The target was a DUF3846 domain-containing protein.

Target sequence: MKGLVFDTENRMQFKDFGEPLLDSLQKEVGGYIEVVHPKYLPEGLCMVVDDEGRLKGSAINNIASVLYGTPEHGQPIVGNAVILREGFVAGERDFVSLTEDDETGLILMLFALGISIKDESEAE

Starting nanobody, numbered sequentially along its chain: QLQLVESGGGLVQAGGSMRLSCAASGSIIDDAVGWHRQAPGKQRELVAAIYSSGTYYDDSVKGRFTISRDNTKNTVYLQMNSLKVEDTAVYYCARLPLGLRAKLYWGQGTQVTVSS

In silico complex, binder last:
Amino acid sequence: MKGLVFDTENRMQFKDFGEPLLDSLQKEVGGYIEVVHPKYLPEGLCMVVDDEGRLKGSAINNIASVLYGTPEHGQPIVGNAVILREGFVAGERDFVSLTEDDETGLILMLFALGISIKDESEAE
Amino acid sequence: QLQLVESGGGLVQAGGSMRLSCAASGSIIDDAVGWHRQAPGKQRELVAAIYSSGTYYDDSVKGRFTISRDNTKNTVYLQMNSLKVEDTAVYYCARLPLGLRAKLYWGQGTQVTVSS
Repeated sequence: MKGLVFDTENRMQFKDFGEPLLDSLQKEVGGYIEVVHPKYLPEGLCMVVDDEGRLKGSAINNIASVLYGTPEHGQPIVGNAVILREGFVAGERDFVSLTEDDETGLILMLFALGISIKDESEAE
Repeated sequence: QLQLVESGGGLVQAGGSMRLSCAASGSIIDDAVGWHRQAPGKQRELVAAIYSSGTYYDDSVKGRFTISRDNTKNTVYLQMNSLKVEDTAVYYCARLPLGLRAKLYWGQGTQVTVSS
């Protein structure tokens, strides 16, 4: 199961998640999962985050927060975030792998948004 | 420290060809690398990108431009054929490293001028 991970250290990485998928996702985000649909994410994709991340005091995820629209409404995403495609598996709503077109679309989105995490050394 | 150096720009007649190069100071095998352009008075736009799983082309250049990568030289190329006056712009190479701290690295740009 291929997804895109944004971590709290401003890294982004395509990653393969093993079976059982729920366990792999919970390990990545650090808790029970919650699904959100960020404003700037292409249609058909979703973001998986820790359901209790704010209660745990998890660090802000800057990349995920920009995608979610945090600068407009002030609600940050915290902890690691995983982008996956939503689909139907055996007639039930479920997660599916990112397609090659999805990877292209996500790369385009990142270039278009100019998502750059300000480097402290660049700021002087 | 990842640095990008563009080269290959200049003046070319409409219908002509030109190849741009973007040399990186380190390995780019796991990265997305894109060519962008900015015409006077316009916003910078992505023209083509190459990444491990494929390539992308803007509709305005599809079939005329080809992006390629030589991982042994850490260099990305943009072959531009059938050039049009509207292709006139400063062309920038940009790198989006995957698996490292997210930062979009830009070259300084190379001017492409297409005369009619």

Every structure and every change in binding described here was predicted, not measured.

The first candidate, A32V/P97L, altered two binder loops. Ala32 in CDR1 had rested against target Ile107 and Phe111, while Pro97 in CDR3 had grazed target Met12. For this variant, the predicted strength of binding persisted, and the starting design remained the baseline. The binder shifted: Val32 kept only Phe111, and Leu97 found no steady partner. Contacts gained elsewhere may have offset the losses, which included the hydrogen bond from binder Tyr51 to target Thr104.

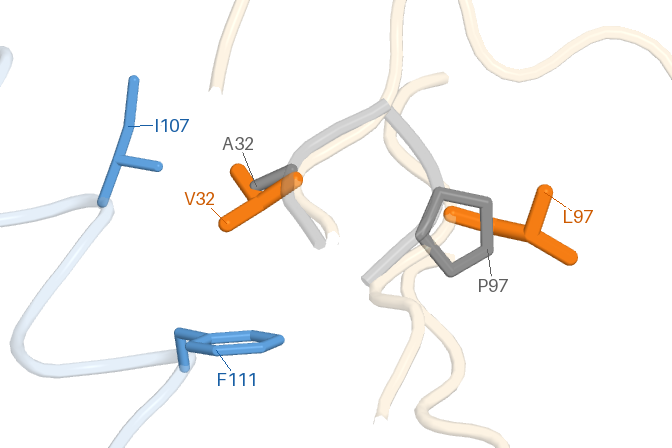
A32V/P97L is shown with target Ile107 and Phe111, old side chains in gray, new ones in orange and target residues in blue. Here and below, any dashes link polar atoms that lie close in one sampled model; the discussion ignores those that don't recur across predictions.

G34P replaced a CDR1 glycine that lay at the edge of contact with target Phe111. Against the target, the G34P form was predicted to perform far worse than the baseline. No reliable binding arrangement emerged. Proline adds bulk, restricts the backbone and removes an amide hydrogen, any of which could have disturbed this site.

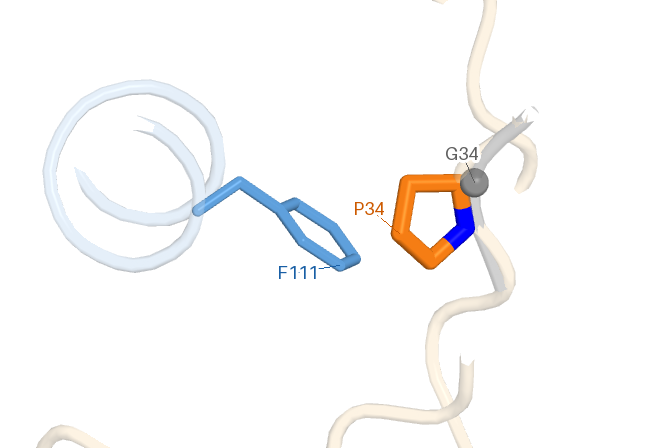
G34P is overlaid on the baseline pose beside target Phe111.

In CDR3, A102P changed an alanine that touched target Met12 and Ile63 and shared a main-chain hydrogen bond with target Asn10. According to the prediction, A102P made the binder worse at holding the target. The complex could not be modelled with confidence, but proline was plausibly incompatible with that backbone pairing.

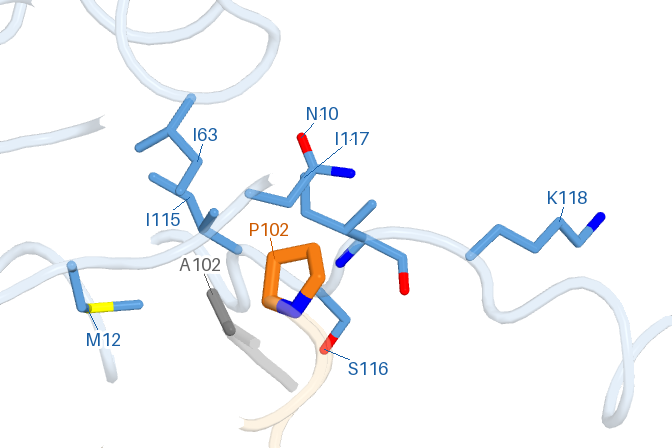
A102P is overlaid on the baseline pose near target Asn10, Met12 and Ile63.

R101Y/L104D combined two CDR3 changes. Arg101 had skimmed target Glu9, Asn10 and Arg11, and Leu104 had lain against target Phe111 and Gly114. For this variant, the computed strength of binding shrank, and its placement became uncertain. A carboxylate beside a nonpolar ring was a likely cost, although the two changes were not separated.

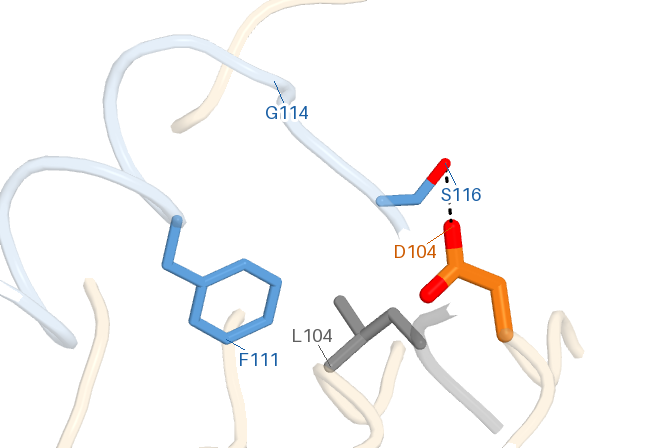
L104D appears with target Phe111, Gly114 and Ser116.

A32R/G34L enlarged two CDR1 residues, the alanine against target Ile107 and Phe111 and the glycine bordering that same ring. This form was predicted to perform far worse against the target than the baseline. With no dependable complex to inspect, crowding near Phe111 and a charge on a nonpolar patch both remained possible causes.

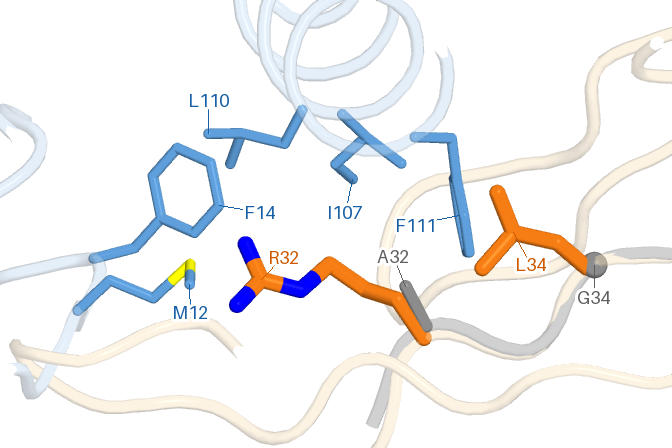
A32R/G34L is overlaid on the baseline pose near target Ile107, Leu110 and Phe111.

Y51L exchanged a CDR2 tyrosine that lay on target Thr104 and Ile107 and hydrogen-bonded to the threonine. By the prediction, the binder became no better or worse at holding the target, so the baseline stood. Leu51 kept both neighbors without the bond. In a shifted pose, binder Ser53 bonded to Thr104 instead, perhaps compensating, while binder Gly99 lost its backbone bond to target Met12.

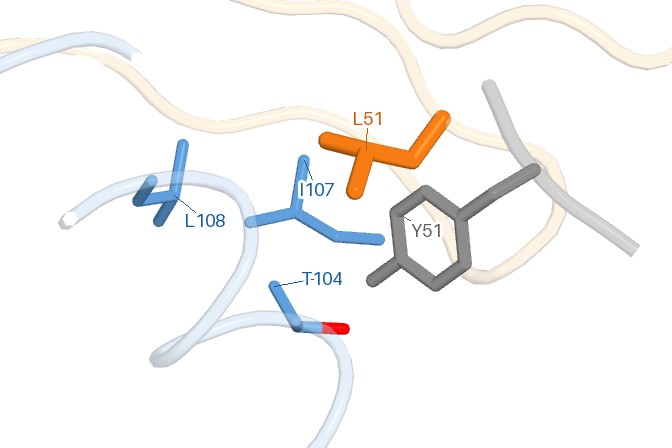
Y51L is shown with target Thr104, Ile107 and Leu108.

Y56F/R101K involved CDR2 Tyr56, which covered target Thr104 and Leu108, and CDR3 Arg101, loosely placed by target Glu9, Asn10 and Arg11. The predicted strength of binding held steady, and neither change was kept. Phe56 retained only Leu108, and Lys101 stayed peripheral, suggesting that neither the hydroxyl nor the guanidinium group was essential.

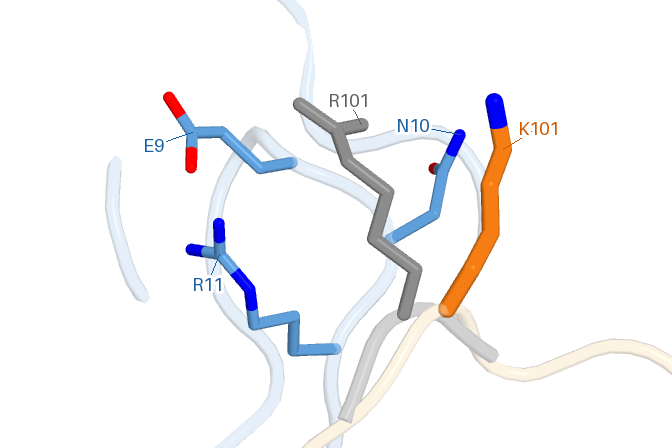
R101K appears beside target Glu9, Asn10 and Arg11.

G34V/R101W altered two binder residues with only glancing contacts, Gly34 near target Phe111 and Arg101 near target Glu9 through Arg11. Against the target, this form was computed to perform worse than the baseline, and it had no well-defined pose. Lack of room at position 34 would fit the earlier results, though the tryptophan may have contributed.

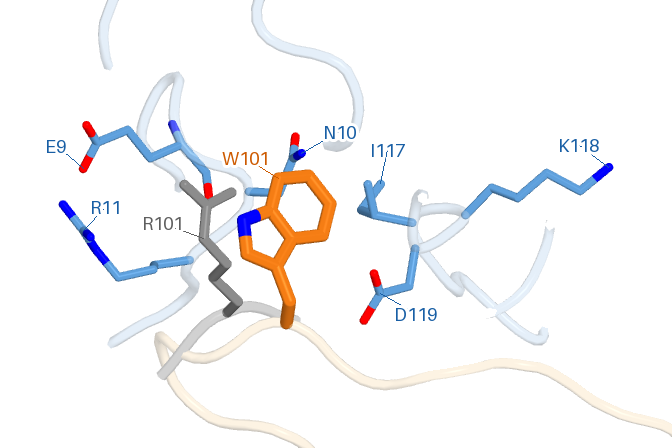
R101W is overlaid on the baseline pose near target Glu9, Asn10, Arg11 and Ile117.

A102L lengthened the CDR3 side chain facing target Met12 and Ile63, at the position whose backbone paired with target Asn10. According to the prediction, A102L made the binder better at holding the target, and this candidate became the baseline. Leu102 preserved those interactions and also reached target Leu110, Leu113 and Ile117, while binder Leu98 gained target Ile107. Leucine probably filled nonpolar space that alanine had left open, without sacrificing the backbone bond.

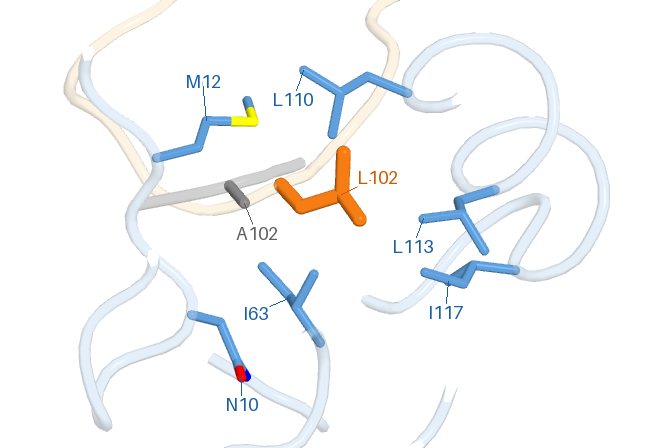
A102L is shown among target Asn10, Met12, Ile63, Leu110, Leu113 and Ile117.

V33L/L96A changed CDR1 Val33, which grazed target Phe111, and CDR3 Leu96, which nestled against target Met12, Leu110 and Phe111. For this variant, the predicted strength of binding fell. Ala96 reached only Phe111, Leu33 stayed marginal, and binder Leu102 lost target Ile117. Reduced nonpolar packing at position 96 was the likeliest cause, though it was not tested alone.

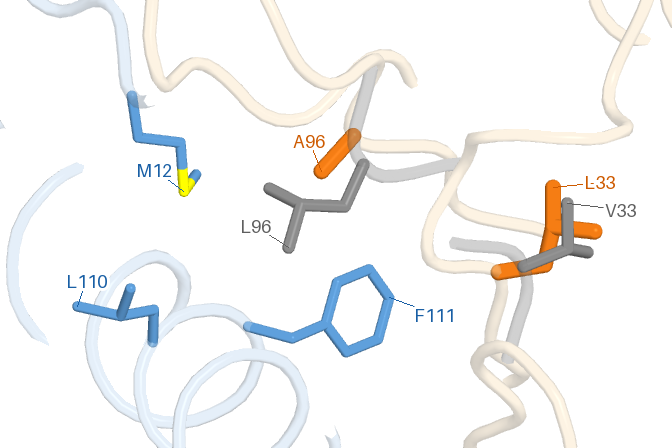
V33L/L96A appears with target Met12, Leu110 and Phe111.

Y56L/K103R replaced the CDR2 tyrosine lying on target Thr104 and Leu108 and a CDR3 lysine that, in this baseline, only brushed target Asp119. Against the target, this form was predicted to outperform the baseline, and both changes were carried forward. Leu56 kept Leu108, and Arg103 met target Ile117, which binder Leu102 gave up while gaining target Phe6. Framework His36 gained a hydrogen bond to the backbone of target Phe111 and contact with target Ala112, although binder Leu96 lost target Met12 and binder Arg101 lost its bond to target Glu9. The benefit may have come from this wider resettling, and neither change could be credited alone.

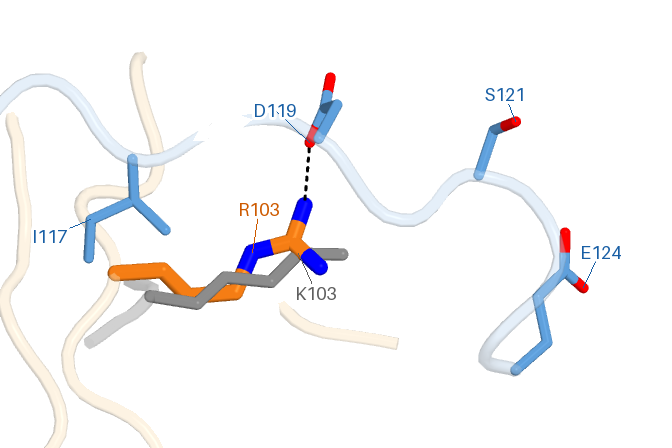
K103R is shown with target Ile117, Asp119, Ser121 and Glu124.

G34I/L102I placed isoleucine at binder Gly34, beside target Phe111, and at binder Leu102, which touched target Phe6, Met12 and Ile63 and bonded to target Asn10. The prediction was that the binder became far worse at holding the target, with no trustworthy pose. Branching near the backbone might have hindered residue 102, but the loss also matched every earlier replacement of Gly34.

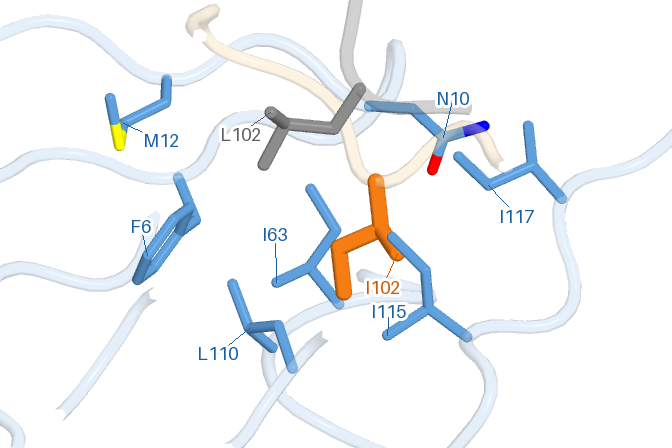
L102I is overlaid on the baseline pose near target Phe6, Asn10, Met12 and Ile63.

V33L/Y51D changed binder Val33, at the margin of target Phe111, and binder Tyr51, which now spanned target Thr104, Ile107 and Leu108. For this variant, the modelled strength of binding declined. Asp51 lost Ile107, Leu33 remained peripheral, and binder His36 lost target Ala112, although binder Ser53 gained Thr104. A short, charged side chain probably suited this largely nonpolar helix face poorly, but V33L had now figured in two setbacks and could not be cleared.

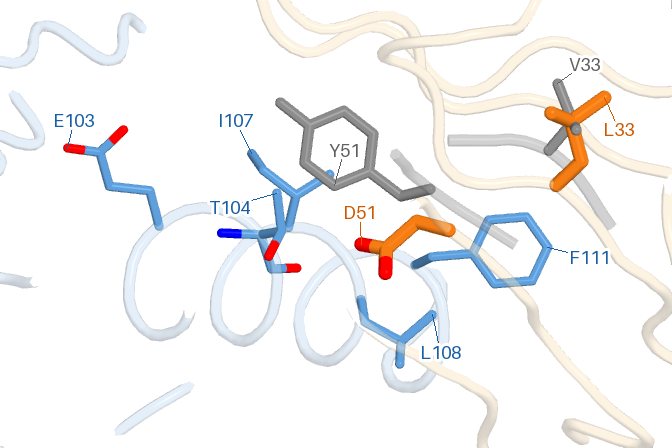
V33L/Y51D appears with target Thr104, Ile107, Leu108 and Phe111.

V33T/L102G made the binder residue skirting target Phe111 more polar and removed the CDR3 side chain that met target Phe6, Met12 and Ile63. This form was predicted to perform on a par with the baseline and was not adopted. Gly102 lost the packing but kept the backbone bond to target Asn10. Binder Gly99 gained a backbone bond to Met12, and binder Leu98 and Arg103 picked up target Phe14 and Ser116, respectively, so the loop may have compensated for the missing leucine.

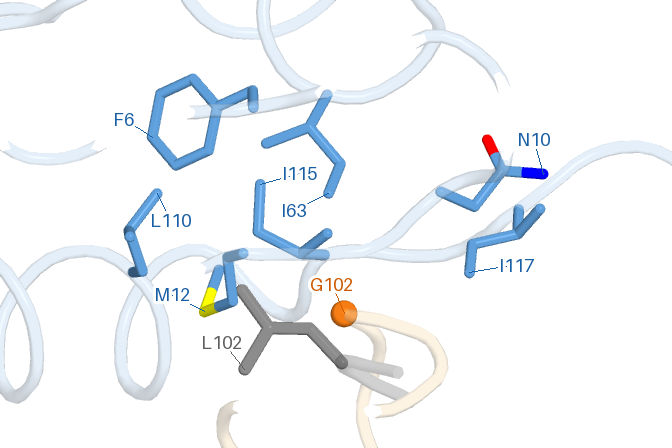
L102G is shown with target Phe6, Asn10, Met12 and Ile63.

Y51H put a smaller ring at the CDR2 position lying across target Thr104, Ile107 and Leu108. According to the prediction, it left the binder about equally able to hold the target, and tyrosine stayed in the baseline. His51 touched the same residues, suggesting that covering this surface mattered more than the identity of the ring.

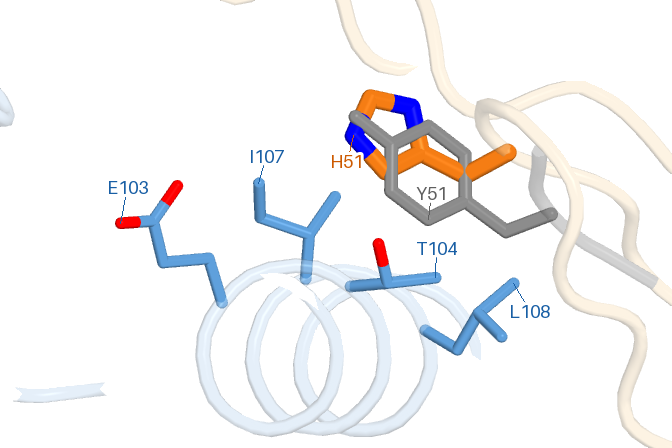
Y51H appears beside target Glu103, Thr104, Ile107 and Leu108.

S53D/L100G changed CDR2 Ser53, by then without a steady target partner, and CDR3 Leu100, which skimmed target Asn10 and Arg11. For this variant, the predicted strength of binding grew, and it became the baseline. Neither new residue added a contact. Elsewhere, framework Arg44 reached target Ile115, and binder Arg101 no longer sat close to the like charge of target Arg11. Glycine may have let the loop ease that repulsion, but the local contacts did not explain the gain or show which change produced it.

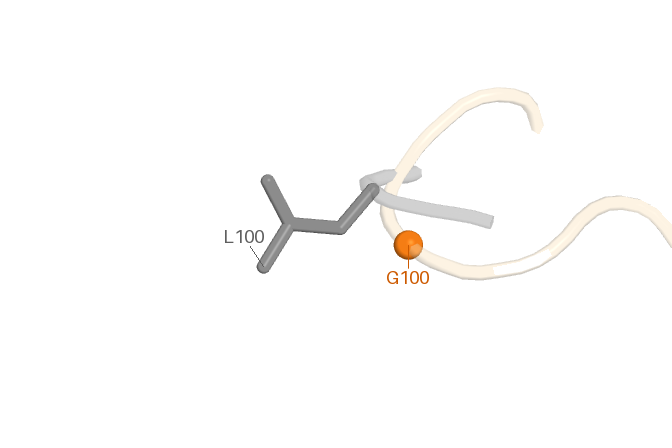
L100G is shown with no target residue close enough to be drawn.

L102G/R103N altered neighbors in CDR3. Leu102 had bonded to target Asn10 and rested on target Met12 and Ile63, while Arg103 now lightly touched target Ile117, Glu120 and Ala123. Against the target, this form was predicted to perform far worse than the baseline. Gly102 lost both the packing and the backbone bond, merely grazing Ile117. Asn103 lay against target Lys118 and bonded to its backbone, and binder Arg44 lost target Ile115. Since L102G had been tolerated earlier, context apparently mattered: with Gly100 present and Arg103 gone, the loop may have been too flexible to stay paired.

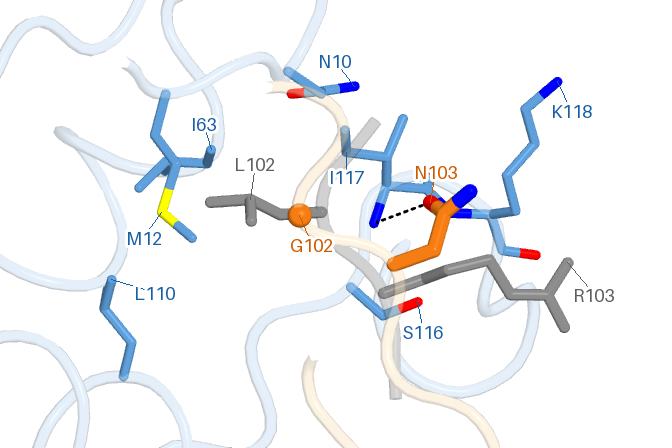
L102G/R103N appears with target Asn10, Met12, Ile63, Ile117 and Lys118.

Y51F/A94F introduced phenylalanine at binder Tyr51, over target Thr104, Ile107 and Leu108, and at CDR3 Ala94, which abutted target Phe111. According to the prediction, the pair made the binder far worse at holding the target, and no convincing complex was obtained. Because position 51 had accepted leucine and histidine, crowding at position 94 was the more plausible cause.

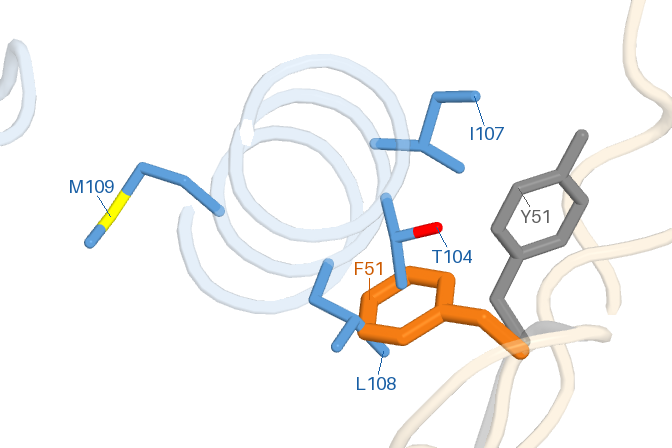
Y51F is overlaid on the baseline pose near target Thr104, Ile107, Leu108 and Met109.

The best design overall carried S53D/Y56L/L100G/A102L/K103R. It was predicted to bind far better than the starting nanobody, and its interface was modelled with confidence.

Final sequence: QLQLVESGGGLVQAGGSMRLSCAASGSIIDDAVGWHRQAPGKQRELVAAIYSDGTLYDDSVKGRFTISRDNTKNTVYLQMNSLKVEDTAVYYCARLPLGGRLRLYWGQGTQVTVSS

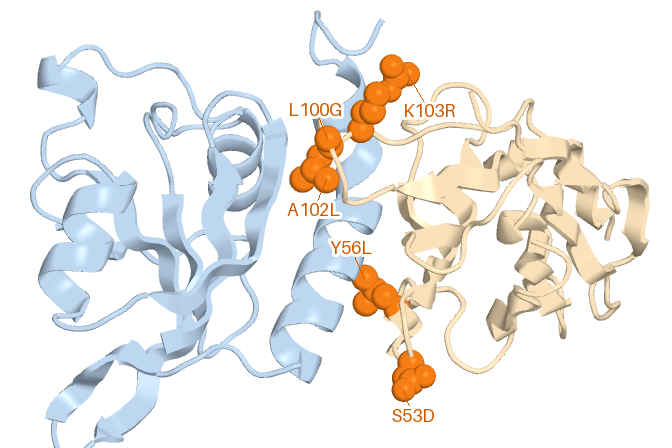
The final complex is shown with the target in pale blue, the binder in pale orange and the side chains that differ from the start as orange spheres.

The predictions favored a binder that enclosed target Phe111 in a close-fitting, mostly nonpolar surface. Binder Leu46, Leu96 and Leu104 supplied the larger side chains, Ala32, Ala49 and Ala94 the small ones, and His36 added hydrogen bonds to the target backbone. Along target Thor104, Ile107 and Leu108, binder position 51 suited an uncharged residue of some size, whether tyrosine, histidine or leucine, and a nonpolar side chain sufficed at position 56.

A second anchor lay at binder position 102, where the predictions favored leucine, with its backbone paired to target Asn10 and its side chain against target Met12 and Ile63. Leu56 with Arg103, and Asp53 with Gly100, were supported only as pairs.

The clearest things to avoid were proline at binder positions 34 and 102 and, more broadly, replacing Gly34, since every candidate that did so lost predicted binding. On the weaker evidence of combined changes, the predictions also disfavored bulk at position 94, a shortened side chain at 96, charge at 32, 51 or 104, and CDR3 changes that broke the pairing with target Asn10.